# Side-chain swaps in a minibinder against a PemK/MazF toxin

The target is a type II toxin-antitoxin system PemK/MazF family toxin.

Target sequence: MRFNSPQDYTGKIVSIKLPYYDTKKSQISYKARPGLIIGCENSQFPCDFTYLPISKMTYESRRHSIYDYELNAHHCKALNLHHNPSFIRCHKVSTIYCNQVNRIIISDLAEMNPEIYKEIKSIFDNFSKQLF

Starting binder sequence: FDYSGLSDDALWLIYTGIKNNAKYVKKFSLEELEEILEELKANPPKDPEYQKYYDDAEKMLKKLIKEKQ

A model of the two together, with the target as the first chain:
């Protein structure tokens, strides 16, 4: 998707290319993961985005009972997410340089499910209150 | 970002993103659509199971490119 400003990405689920250290190969490798853009650094490119990661979270013991928002099978299908269930991790807020974000969006969460988007904001607001 | 080194699952998100968000994808410029198509061609899926999704995305991009010419 082509947008004229970074703010146009807010509320979209996108692919994010992330470096990681591959211990088996003893080198840096890259993977792409879905993330929900919740904001941007500046009104013009280039800039950083602020996002919440989306993860399948295979191990239930690693899920946070308050901050990991579950997307059920129906939501995952509608939002074009391959893994079901998937979790929006509202406490794992991160930033990423805009060139690490694919301009082809996965889906538009804020448009397709504004009720979920409001819940995500509420959960993040509650998390952020305990910082500082 | 370029698509080099992406797994078939990561590429699938791009293929279905193109197919399912056509109203946004068609807003890209001709140059941008051509760049995306070239990235897909340079990084085909490894597992034949994903070929159908690649083919659908490629067809849509070619259609949109033709409509802008």
């Amino acid at each position: 998707m082509r947008f004229n400003s970074p703010q146009d990405y807010t509320g979209k689920i996108v692919s994010i290319k992330l470096p990681y250290y591959d211990t088996k190969k003893s080198q840096i490798s890259y993977k792409a993961r879905p993330g929900l853009i919740i904001g941007c650094e500046n009104s013009q490119f280039p800039c950083d985005f602020t996002y919440l990661p989306i993860s399948k979270m295979t191990y239930e013991s690693r899920r946070h009972s308050i901050y990991d928002y579950e997307l059920n099978a129906h939501h995952c299908k509608a939002l074009n997410l391959h893994h079901n269930p998937s979790f929006i991790r509202c406490h794992k807020v991160s930033t990423i340089y805009c060139n690490q974000v694919n301009r082809i969006i996965i889906s538009d969460l804020a448009e397709m499910n504004p009720e979920i988007y409001k819940e995500i904001k509420s959960i993040f607001d509650n998390f952020s209150k305990q910082l500082f | 970002f370029d698509y080099s080194g992406l797994s078939d699952d990561a590429l699938w998100l791009i293929y279905t993103g193109i197919k399912n968000n056509a109203k946004y994808v068609k807003k890209f410029s001709l140059e941008e659509l051509e760049e995306i198509l070239e990235e897909l061609k340079a990084n085909p899926p490894k597992d034949p199971e994903y070929q159908k999704y690649y083919d659908d995305a490629e067809k849509m991009l070619k259609k949109l490119i033709k409509e802008k010419q």

All structures and effects on binding described here are computed predictions, not measurements.

## Trial 1: phenylalanine 1 to histidine

Problem: Which way, if any, does binding move on swapping the binder's phenylalanine 1 to histidine?

Solution: Downward: predicted binding deteriorates. Phe1, in the binder's opening loop, rests against target Ser15, Lys17, Gln100, Val101 and Asn102. With histidine, the binder cannot be placed reliably, perhaps because a smaller, more polar ring covers this patch less well. The starting design remains the incumbent, the best so far and the base for the next swap.

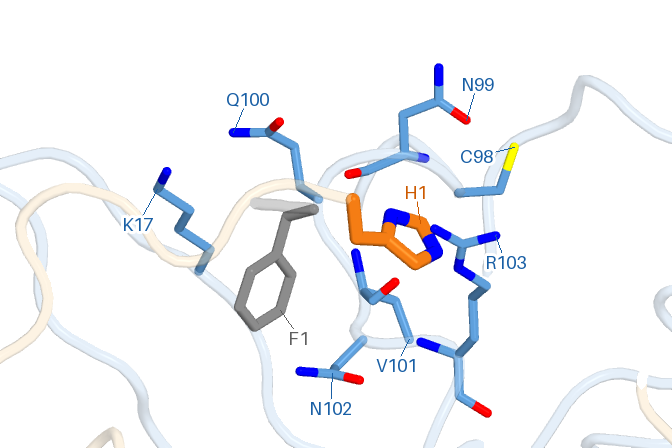
Phenylalanine 1 to histidine, with the old side chain gray, the new one orange and target residues, including Lys17, Gln100 and Asn102, blue. These views use one predicted model apiece and draw its polar contacts as dashes; some don't hold up in repeat predictions, and the text doesn't count them.

## Trial 2: glycine 17 to methionine

Problem: Does swapping glycine 17 to methionine weaken or strengthen binding?

Solution: It weakens predicted binding and is dropped. Gly17, in the binder's first helix, only grazes target Ile104, Ile105 and Ile106. Methionine matches their hydrophobic character, yet the variant's position is uncertain, suggesting too little room for a long side chain.

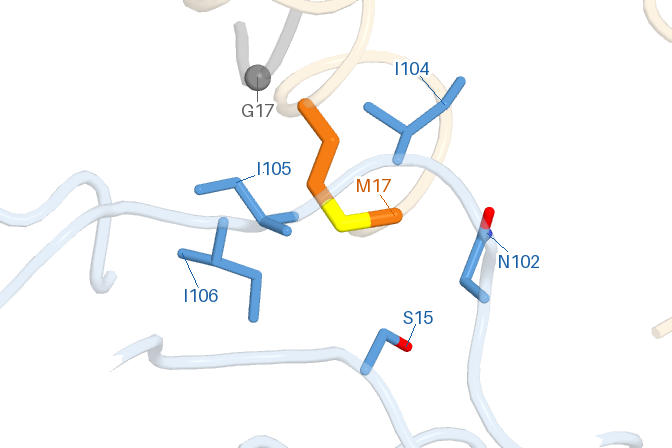
Glycine 17 to methionine, near target Ile104, Ile105 and Ile106.

## Trial 3: lysine 23 to isoleucine, tyrosine 50 to glutamine

Problem: How does predicted affinity change on swapping lysine 23 to isoleucine and tyrosine 50 to glutamine?

Solution: It falls sharply, and the incumbent stays. Binder Lys23, in the first helix, forms a salt bridge with target Glu111 that isoleucine cannot make. Tyr50, in the third helix, brushes target His82. No dependable complex emerges, and either swap could be responsible.

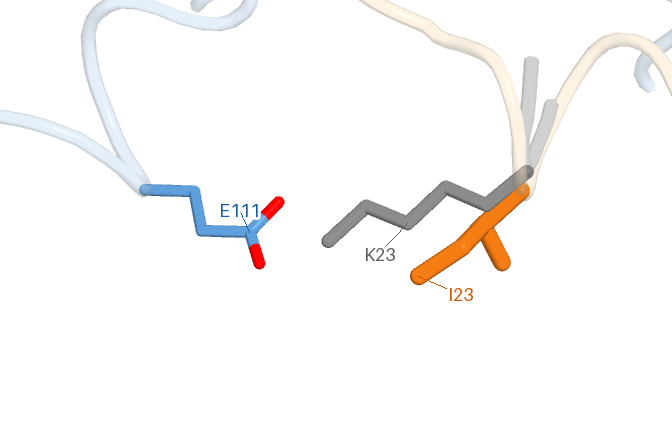
Lysine 23 to isoleucine, overlaid on the earlier design's pose beside target Glu111.

## Trial 4: tyrosine 3 to tryptophan, glutamate 32 to tyrosine

Problem: Is swapping tyrosine 3 to tryptophan and glutamate 32 to tyrosine worth pursuing for binding?

Solution: Yes, the variant is predicted to bind better and becomes the incumbent. In the binder's second helix, Glu32 lies against target Arg2 and forms a salt bridge with it; Tyr32 lies against both Arg2 and Arg103. In the opening loop, Tyr3 touches and hydrogen-bonds to target Asn102, whereas Trp3 merely skims Ile104.

Elsewhere, binder Leu6 gains contact with target Ala32, binder Phe28 leaves target Ile104, and binder Glu35 loses its salt bridge to target Arg103. An aromatic ring can sit well along arginine side chains, which may outweigh the losses, but neither swap can be credited alone.

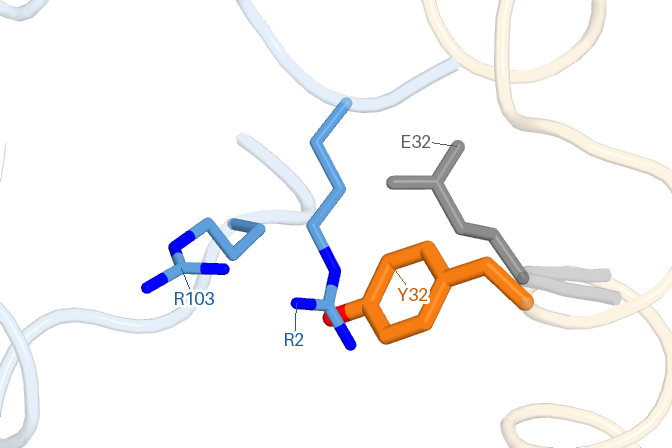
Glutamate 32 to tyrosine, beside target Arg2 and Arg103.

## Trial 5: phenylalanine 1 to aspartate, glycine 5 to tyrosine

Problem: True or false: a variant swapping phenylalanine 1 to aspartate and glycine 5 to tyrosine would outperform the incumbent in binding?

Solution: False, it is predicted to underperform by a wide margin. Aspartate removes the ring lying against target Lys17 and Val101, while tyrosine adds bulk where the binder's loop glycine grazes target Tyr30. The binder has no clear placement, so any attraction between aspartate and lysine seems insufficient to rescue the pair.

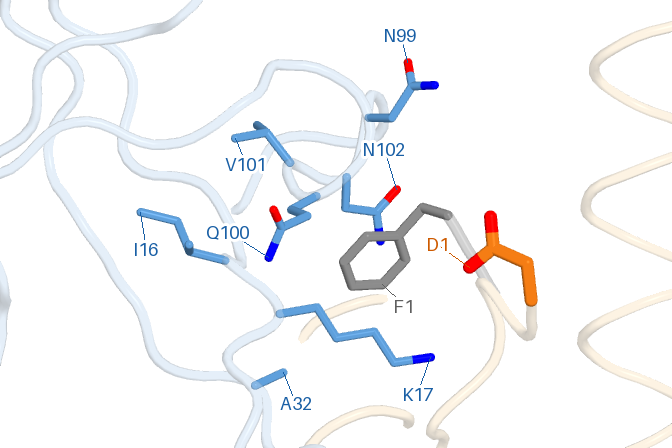
Phenylalanine 1 to aspartate, overlaid on the earlier pose near target Lys17, Gln100 and Val101.

## Trial 6: phenylalanine 1 to threonine, isoleucine 36 to arginine

Problem: Does swapping phenylalanine 1 to threonine and isoleucine 36 to arginine improve recognition of the target?

Solution: No, predicted recognition worsens greatly. Threonine offers much less surface than the binder's Phe1, and arginine puts a charge where second-helix Ile36 meets target Ile104. Both plausibly cost hydrophobic contact, though the modelled complex is too uncertain to show it.

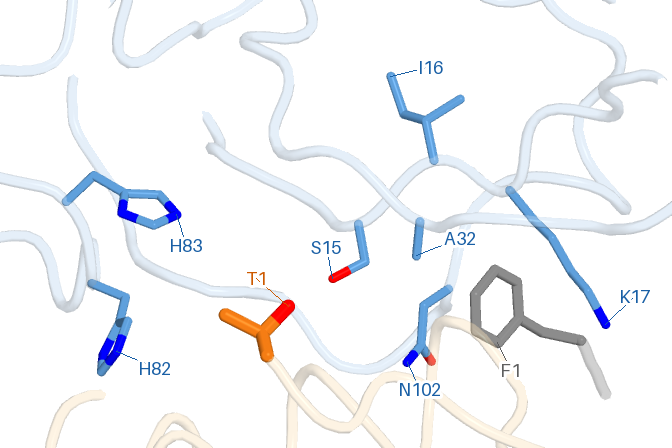
Phenylalanine 1 to threonine, overlaid on the earlier pose near target Ser15, Lys17 and Asn102.

## Trial 7: phenylalanine 1 to isoleucine, tyrosine 32 to phenylalanine

Problem: In which direction does binding move on swapping phenylalanine 1 to isoleucine and tyrosine 32 to phenylalanine?

Solution: Steeply downward: predicted binding deteriorates. The binder gives up its flat ring against target Lys17 and Val101, and its hydroxyl near target Arg2 and Arg103, and finds no settled position. Both replacements are hydrophobic, so ring shape, the hydroxyl or both may matter.

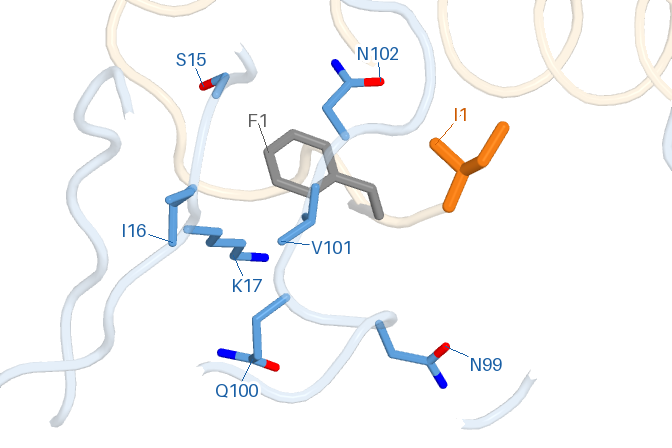
Phenylalanine 1 to isoleucine, near target Ser15, Lys17 and Val101.

## Trial 8: isoleucine 14 to histidine, phenylalanine 28 to arginine

Problem: Does swapping isoleucine 14 to histidine and phenylalanine 28 to arginine weaken or strengthen binding?

Solution: It greatly weakens predicted binding. First-helix Ile14 lightly touches target Ser15, Asn102 and Ile104. Phe28, in the loop after that helix, nestles against target Met1, Arg2 and Arg103 and shares a backbone hydrogen bond with Met1. Those arginines may repel another arginine, but the variant offers no trustworthy contacts to check.

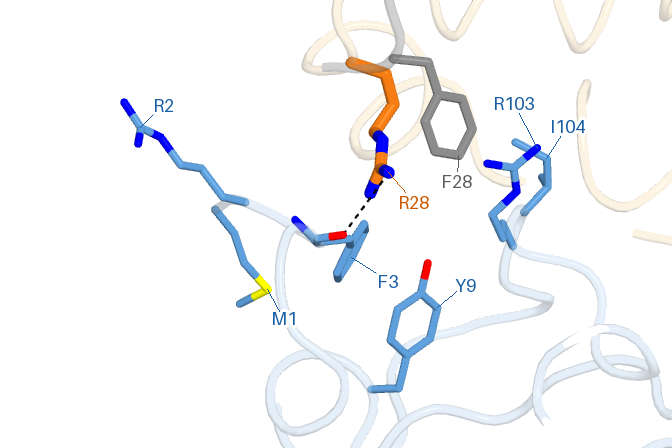
Phenylalanine 28 to arginine, near target Met1, Arg2 and Arg103.

## Trial 9: lysine 23 to histidine, phenylalanine 28 to glutamate

Problem: What happens to predicted affinity on swapping lysine 23 to histidine and phenylalanine 28 to glutamate?

Solution: It falls a long way. Binder His23 loses lysine's salt bridge to target Glu111 and finds no lasting partner. Binder Glu28 forms a salt bridge with target Arg103, replacing phenylalanine's packing and the backbone bond to target Met1. The new charge pair apparently cannot repay the combined losses.

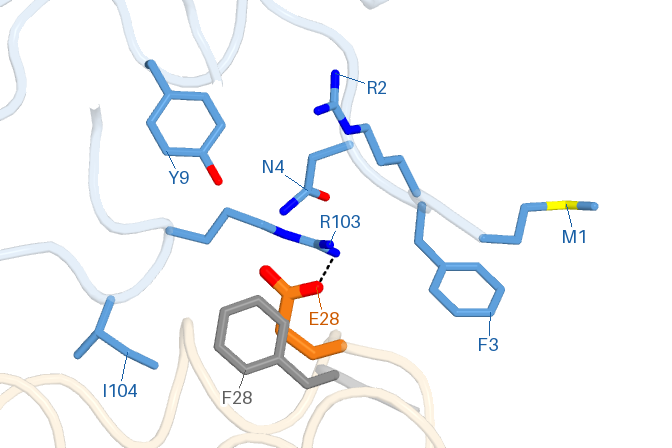
Phenylalanine 28 to glutamate, near target Met1, Arg2 and Arg103.

## Trial 10: isoleucine 14 to valine, glycine 17 to isoleucine

Problem: Is swapping isoleucine 14 to valine and glycine 17 to isoleucine worth pursuing?

Solution: No, the variant is predicted to bind far worse. These binder positions sit about a helical turn apart, both just reaching target Ile104. Trimming one and enlarging the other leaves the complex ill-defined. As in trial 2, crowding at position 17 is plausible, although valine may contribute.

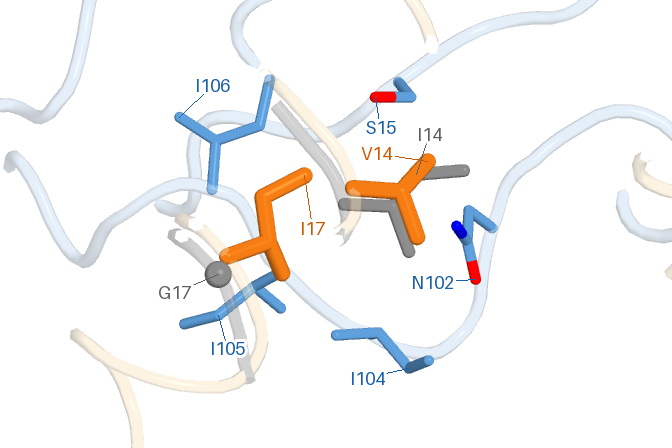
Glycine 17 to isoleucine and isoleucine 14 to valine, overlaid on the earlier pose near target Ile104, Ile105 and Ile106.

## Trial 11: aspartate 2 to glutamate, tyrosine 50 to asparagine

Problem: True or false: a variant swapping aspartate 2 to glutamate and tyrosine 50 to asparagine would bind better than the incumbent?

Solution: False, it is expected to fall far short. Binder Asp2 holds target Lys17 through a backbone hydrogen bond, which glutamate could in principle keep, and binder Tyr50 hardly reaches target His82. The variant has no reliable placement, and these modest contacts do not explain so large a drop.

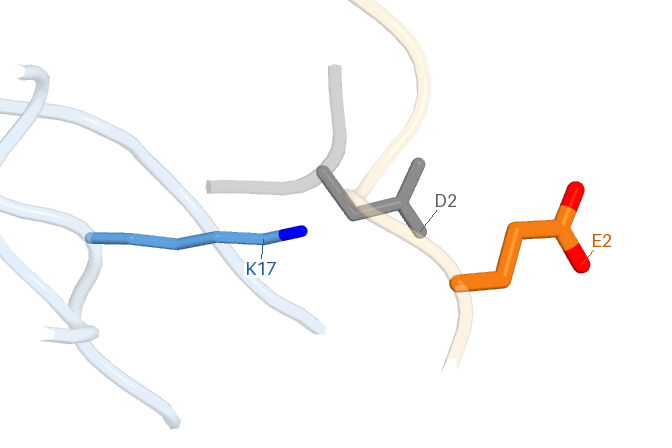
Aspartate 2 to glutamate, overlaid on the earlier pose beside target Lys17.

## Trial 12: phenylalanine 1 to proline

Problem: Does swapping phenylalanine 1 to proline confer improved recognition of the target?

Solution: No, modelled recognition worsens. Proline keeps no stable hold on the patch that phenylalanine covers. Binder Trp3, Ile14 and Thr16 gain contacts with target Ile104, Asn102 and Asn80, respectively, while binder Leu6, Trp12 and Asn20 lose packing against target Ala32, Leu81 and Asn80. This rearrangement seems a poor substitute for the aromatic ring.

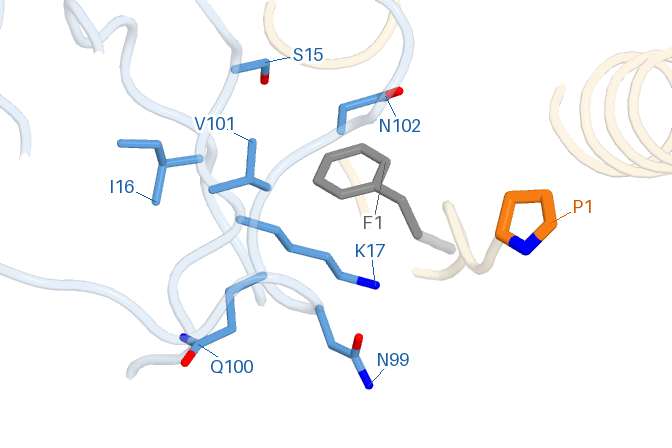
Phenylalanine 1 to proline, near target Ser15, Lys17 and Asn102.

## Trial 13: phenylalanine 28 to tyrosine

Problem: Which way does binding shift on swapping phenylalanine 28 to tyrosine?

Solution: Downward: computed binding deteriorates. Binder Tyr28 hydrogen-bonds to the backbone of target Arg103, but gives up phenylalanine's packing against target Met1, Arg2 and Arg103 and the backbone bond to Met1. Binder Ile14 picks up target Asn102, and binder Tyr24 picks up Met1. Accommodating the hydroxyl may pull the ring out of its seat.

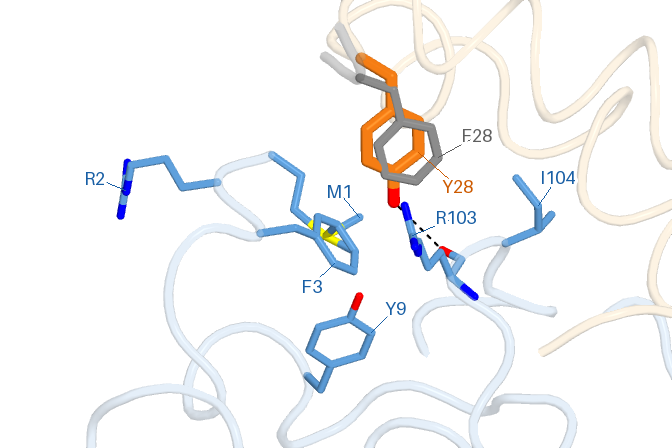
Phenylalanine 28 to tyrosine, near target Met1, Arg2 and Arg103.

## Trial 14: tyrosine 32 to lysine

Problem: Does swapping tyrosine 32 to lysine weaken or strengthen binding?

Solution: It weakens predicted binding. Binder Tyr32 leans on target Arg2 and Arg103, whereas lysine makes no persistent contact. A flexible, positive side chain probably suits these arginines less well than a neutral ring.

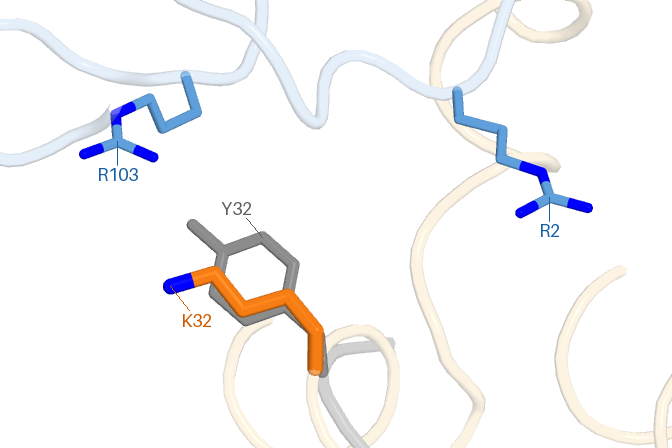
Tyrosine 32 to lysine, beside target Arg2 and Arg103.

## Trial 15: leucine 13 to valine, phenylalanine 28 to glutamine

Problem: How does predicted affinity respond to swapping leucine 13 to valine and phenylalanine 28 to glutamine?

Solution: It falls steeply, so the trial 4 design is still the incumbent. First-helix Leu13 rests on target Ile106, which the shorter valine may not reach, and glutamine removes the ring beside target Arg2 and Arg103. The binder's position becomes uncertain, and the two effects cannot be separated.

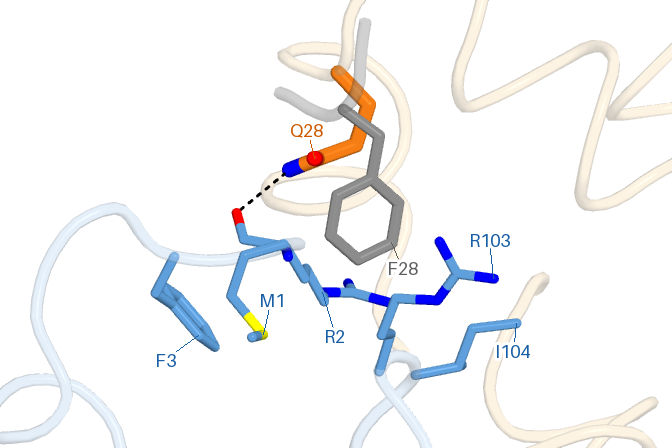
Phenylalanine 28 to glutamine, near target Met1, Arg2 and Arg103.

## Trial 16: lysine 27 to methionine

Problem: Is swapping lysine 27 to methionine worth pursuing for binding?

Solution: Yes, the variant is predicted to bind better and becomes the incumbent. Lys27, ending the binder's first helix, meets target Met1 through a hydrogen bond between backbones. Met27 instead lies against target Met1 and Arg2. Binder Tyr24 also gains Met1, while binder Phe28 trades Met1 and Arg2 for target Phe3. An uncharged, flexible side chain appears to help a hydrophobic cluster form around the target's amino terminus.

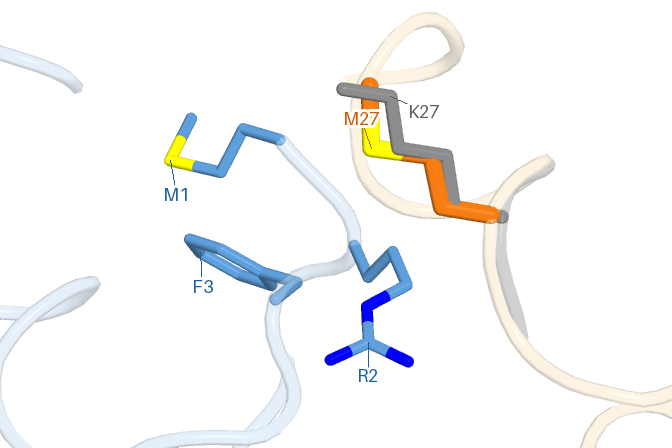
Lysine 27 to methionine, beside target Met1, Arg2 and Phe3.

## Trial 17: asparagine 21 to valine, phenylalanine 28 to glutamate

Problem: True or false: a variant swapping asparagine 21 to valine and phenylalanine 28 to glutamate would outperform the incumbent?

Solution: False, its predicted binding is far poorer. First-helix Asn21 touches target Ile105 and hydrogen-bonds to the backbone of Ile105 and Ile106, bonds that valine's side chain cannot make. Glutamate removes the ring against target Phe3 and Arg103. Either loss could explain why no convincing complex forms.

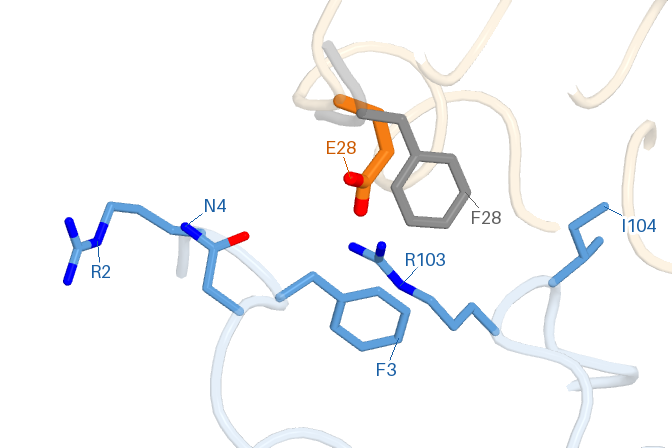
Phenylalanine 28 to glutamate, overlaid on the earlier pose near target Phe3 and Arg103.

## Trial 18: aspartate 9 to glutamate, leucine 13 to tyrosine

Problem: Does swapping aspartate 9 to glutamate and leucine 13 to tyrosine improve recognition of the target?

Solution: Yes, predicted recognition improves, and both first-helix swaps join the incumbent. Where Asp9 only brushes target His82, the longer Glu9 lies against His82 and His83 and hydrogen-bonds to His83. Tyr13 keeps leucine's contact with target Ile106, adds Pro34, Leu81 and His82, and hydrogen-bonds to the His82 backbone.

Binder Tyr50 also gains a hydrogen bond to target His82, while binder Tyr24 loses target Lys12. Longer reach toward the target's histidine loop probably helps, though each swap's share is unknown.

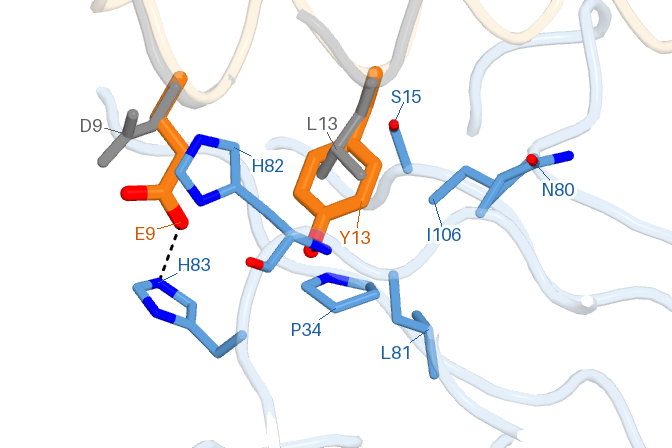
Leucine 13 to tyrosine and aspartate 9 to glutamate, near target Pro34, His82, His83 and Ile106.

## Trial 19: tryptophan 3 to leucine, asparagine 20 to serine

Problem: In which direction does binding move on swapping tryptophan 3 to leucine and asparagine 20 to serine?

Solution: Downward: predicted binding deteriorates, and neither swap is kept. Binder Leu3 skims target Asn102 instead of Ile104. First-helix Ser20 keeps asparagine's hydrogen bond to target Asn80 but loses its packing. Binder Phe1 leaves target Lys17, Gln100 and Val101 for Ile104. That shift may be costly, even though binder Asp2 gains a salt bridge to Lys17 and binder Ile14 gains contact with Asn102.

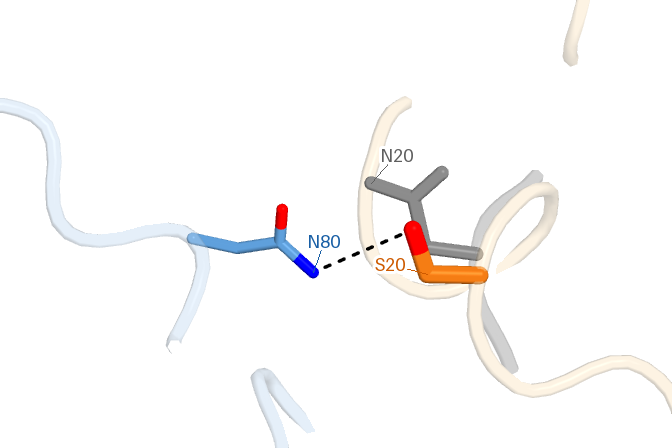
Asparagine 20 to serine, beside target Asn80.

## The resulting design

The best design carries the swaps from trials 4, 16 and 18, giving it Trp3, Glu9, Tyr13, Met27 and Tyr32. It is predicted to bind far better than the starting design, with a confidently modelled interface.

Final binder sequence: FDWSGLSDEALWYIYTGIKNNAKYVKMFSLEYLEEILEELKANPPKDPEYQKYYDDAEKMLKKLIKEKQ

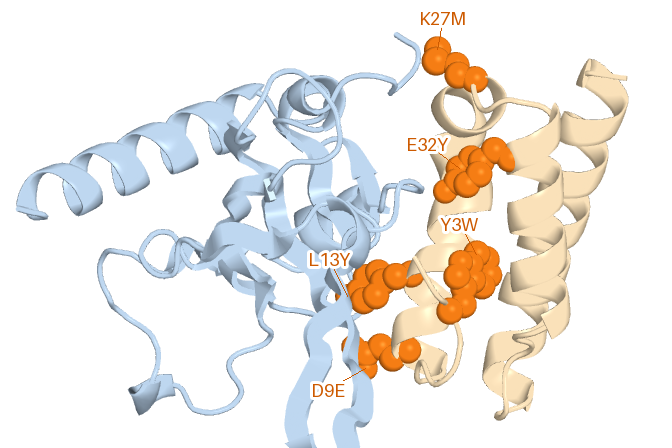
The whole final complex, with the target pale blue, the binder pale orange and side chains that differ from the start as orange spheres.

## What this target wants from a binder

The predictions favor phenylalanine at binder position 1, against target Ser15, Lys17 and Gln100 through Asn102, and at position 28, against target Phe3 and Arg103. Even histidine at the former or tyrosine at the latter fares worse. They also favor hydrophobic methionine at 27 beside target Met1, and tyrosine over lysine at 32 beside target Arg103.

At the target's loop from Asn80 to His83, they favor binder Glu9 and Tyr13, tested together, which combine reach with hydrogen bonding. Binder Trp12, Asn20 and Tyr50 support them. Along target Ile104 to Glu111, the modelled interface uses hydrophobic binder Ile18 and Ile36, hydrogen bonds from Asn21 and Tyr24, and the positive charge of Lys23, though no trial isolates these.

The predictions argue against bulk at binder Gly17 and against trading a well-seated ring for a lone salt bridge or hydrogen bond. Lightly touching positions also call for care, since swaps there can still lower predicted binding sharply.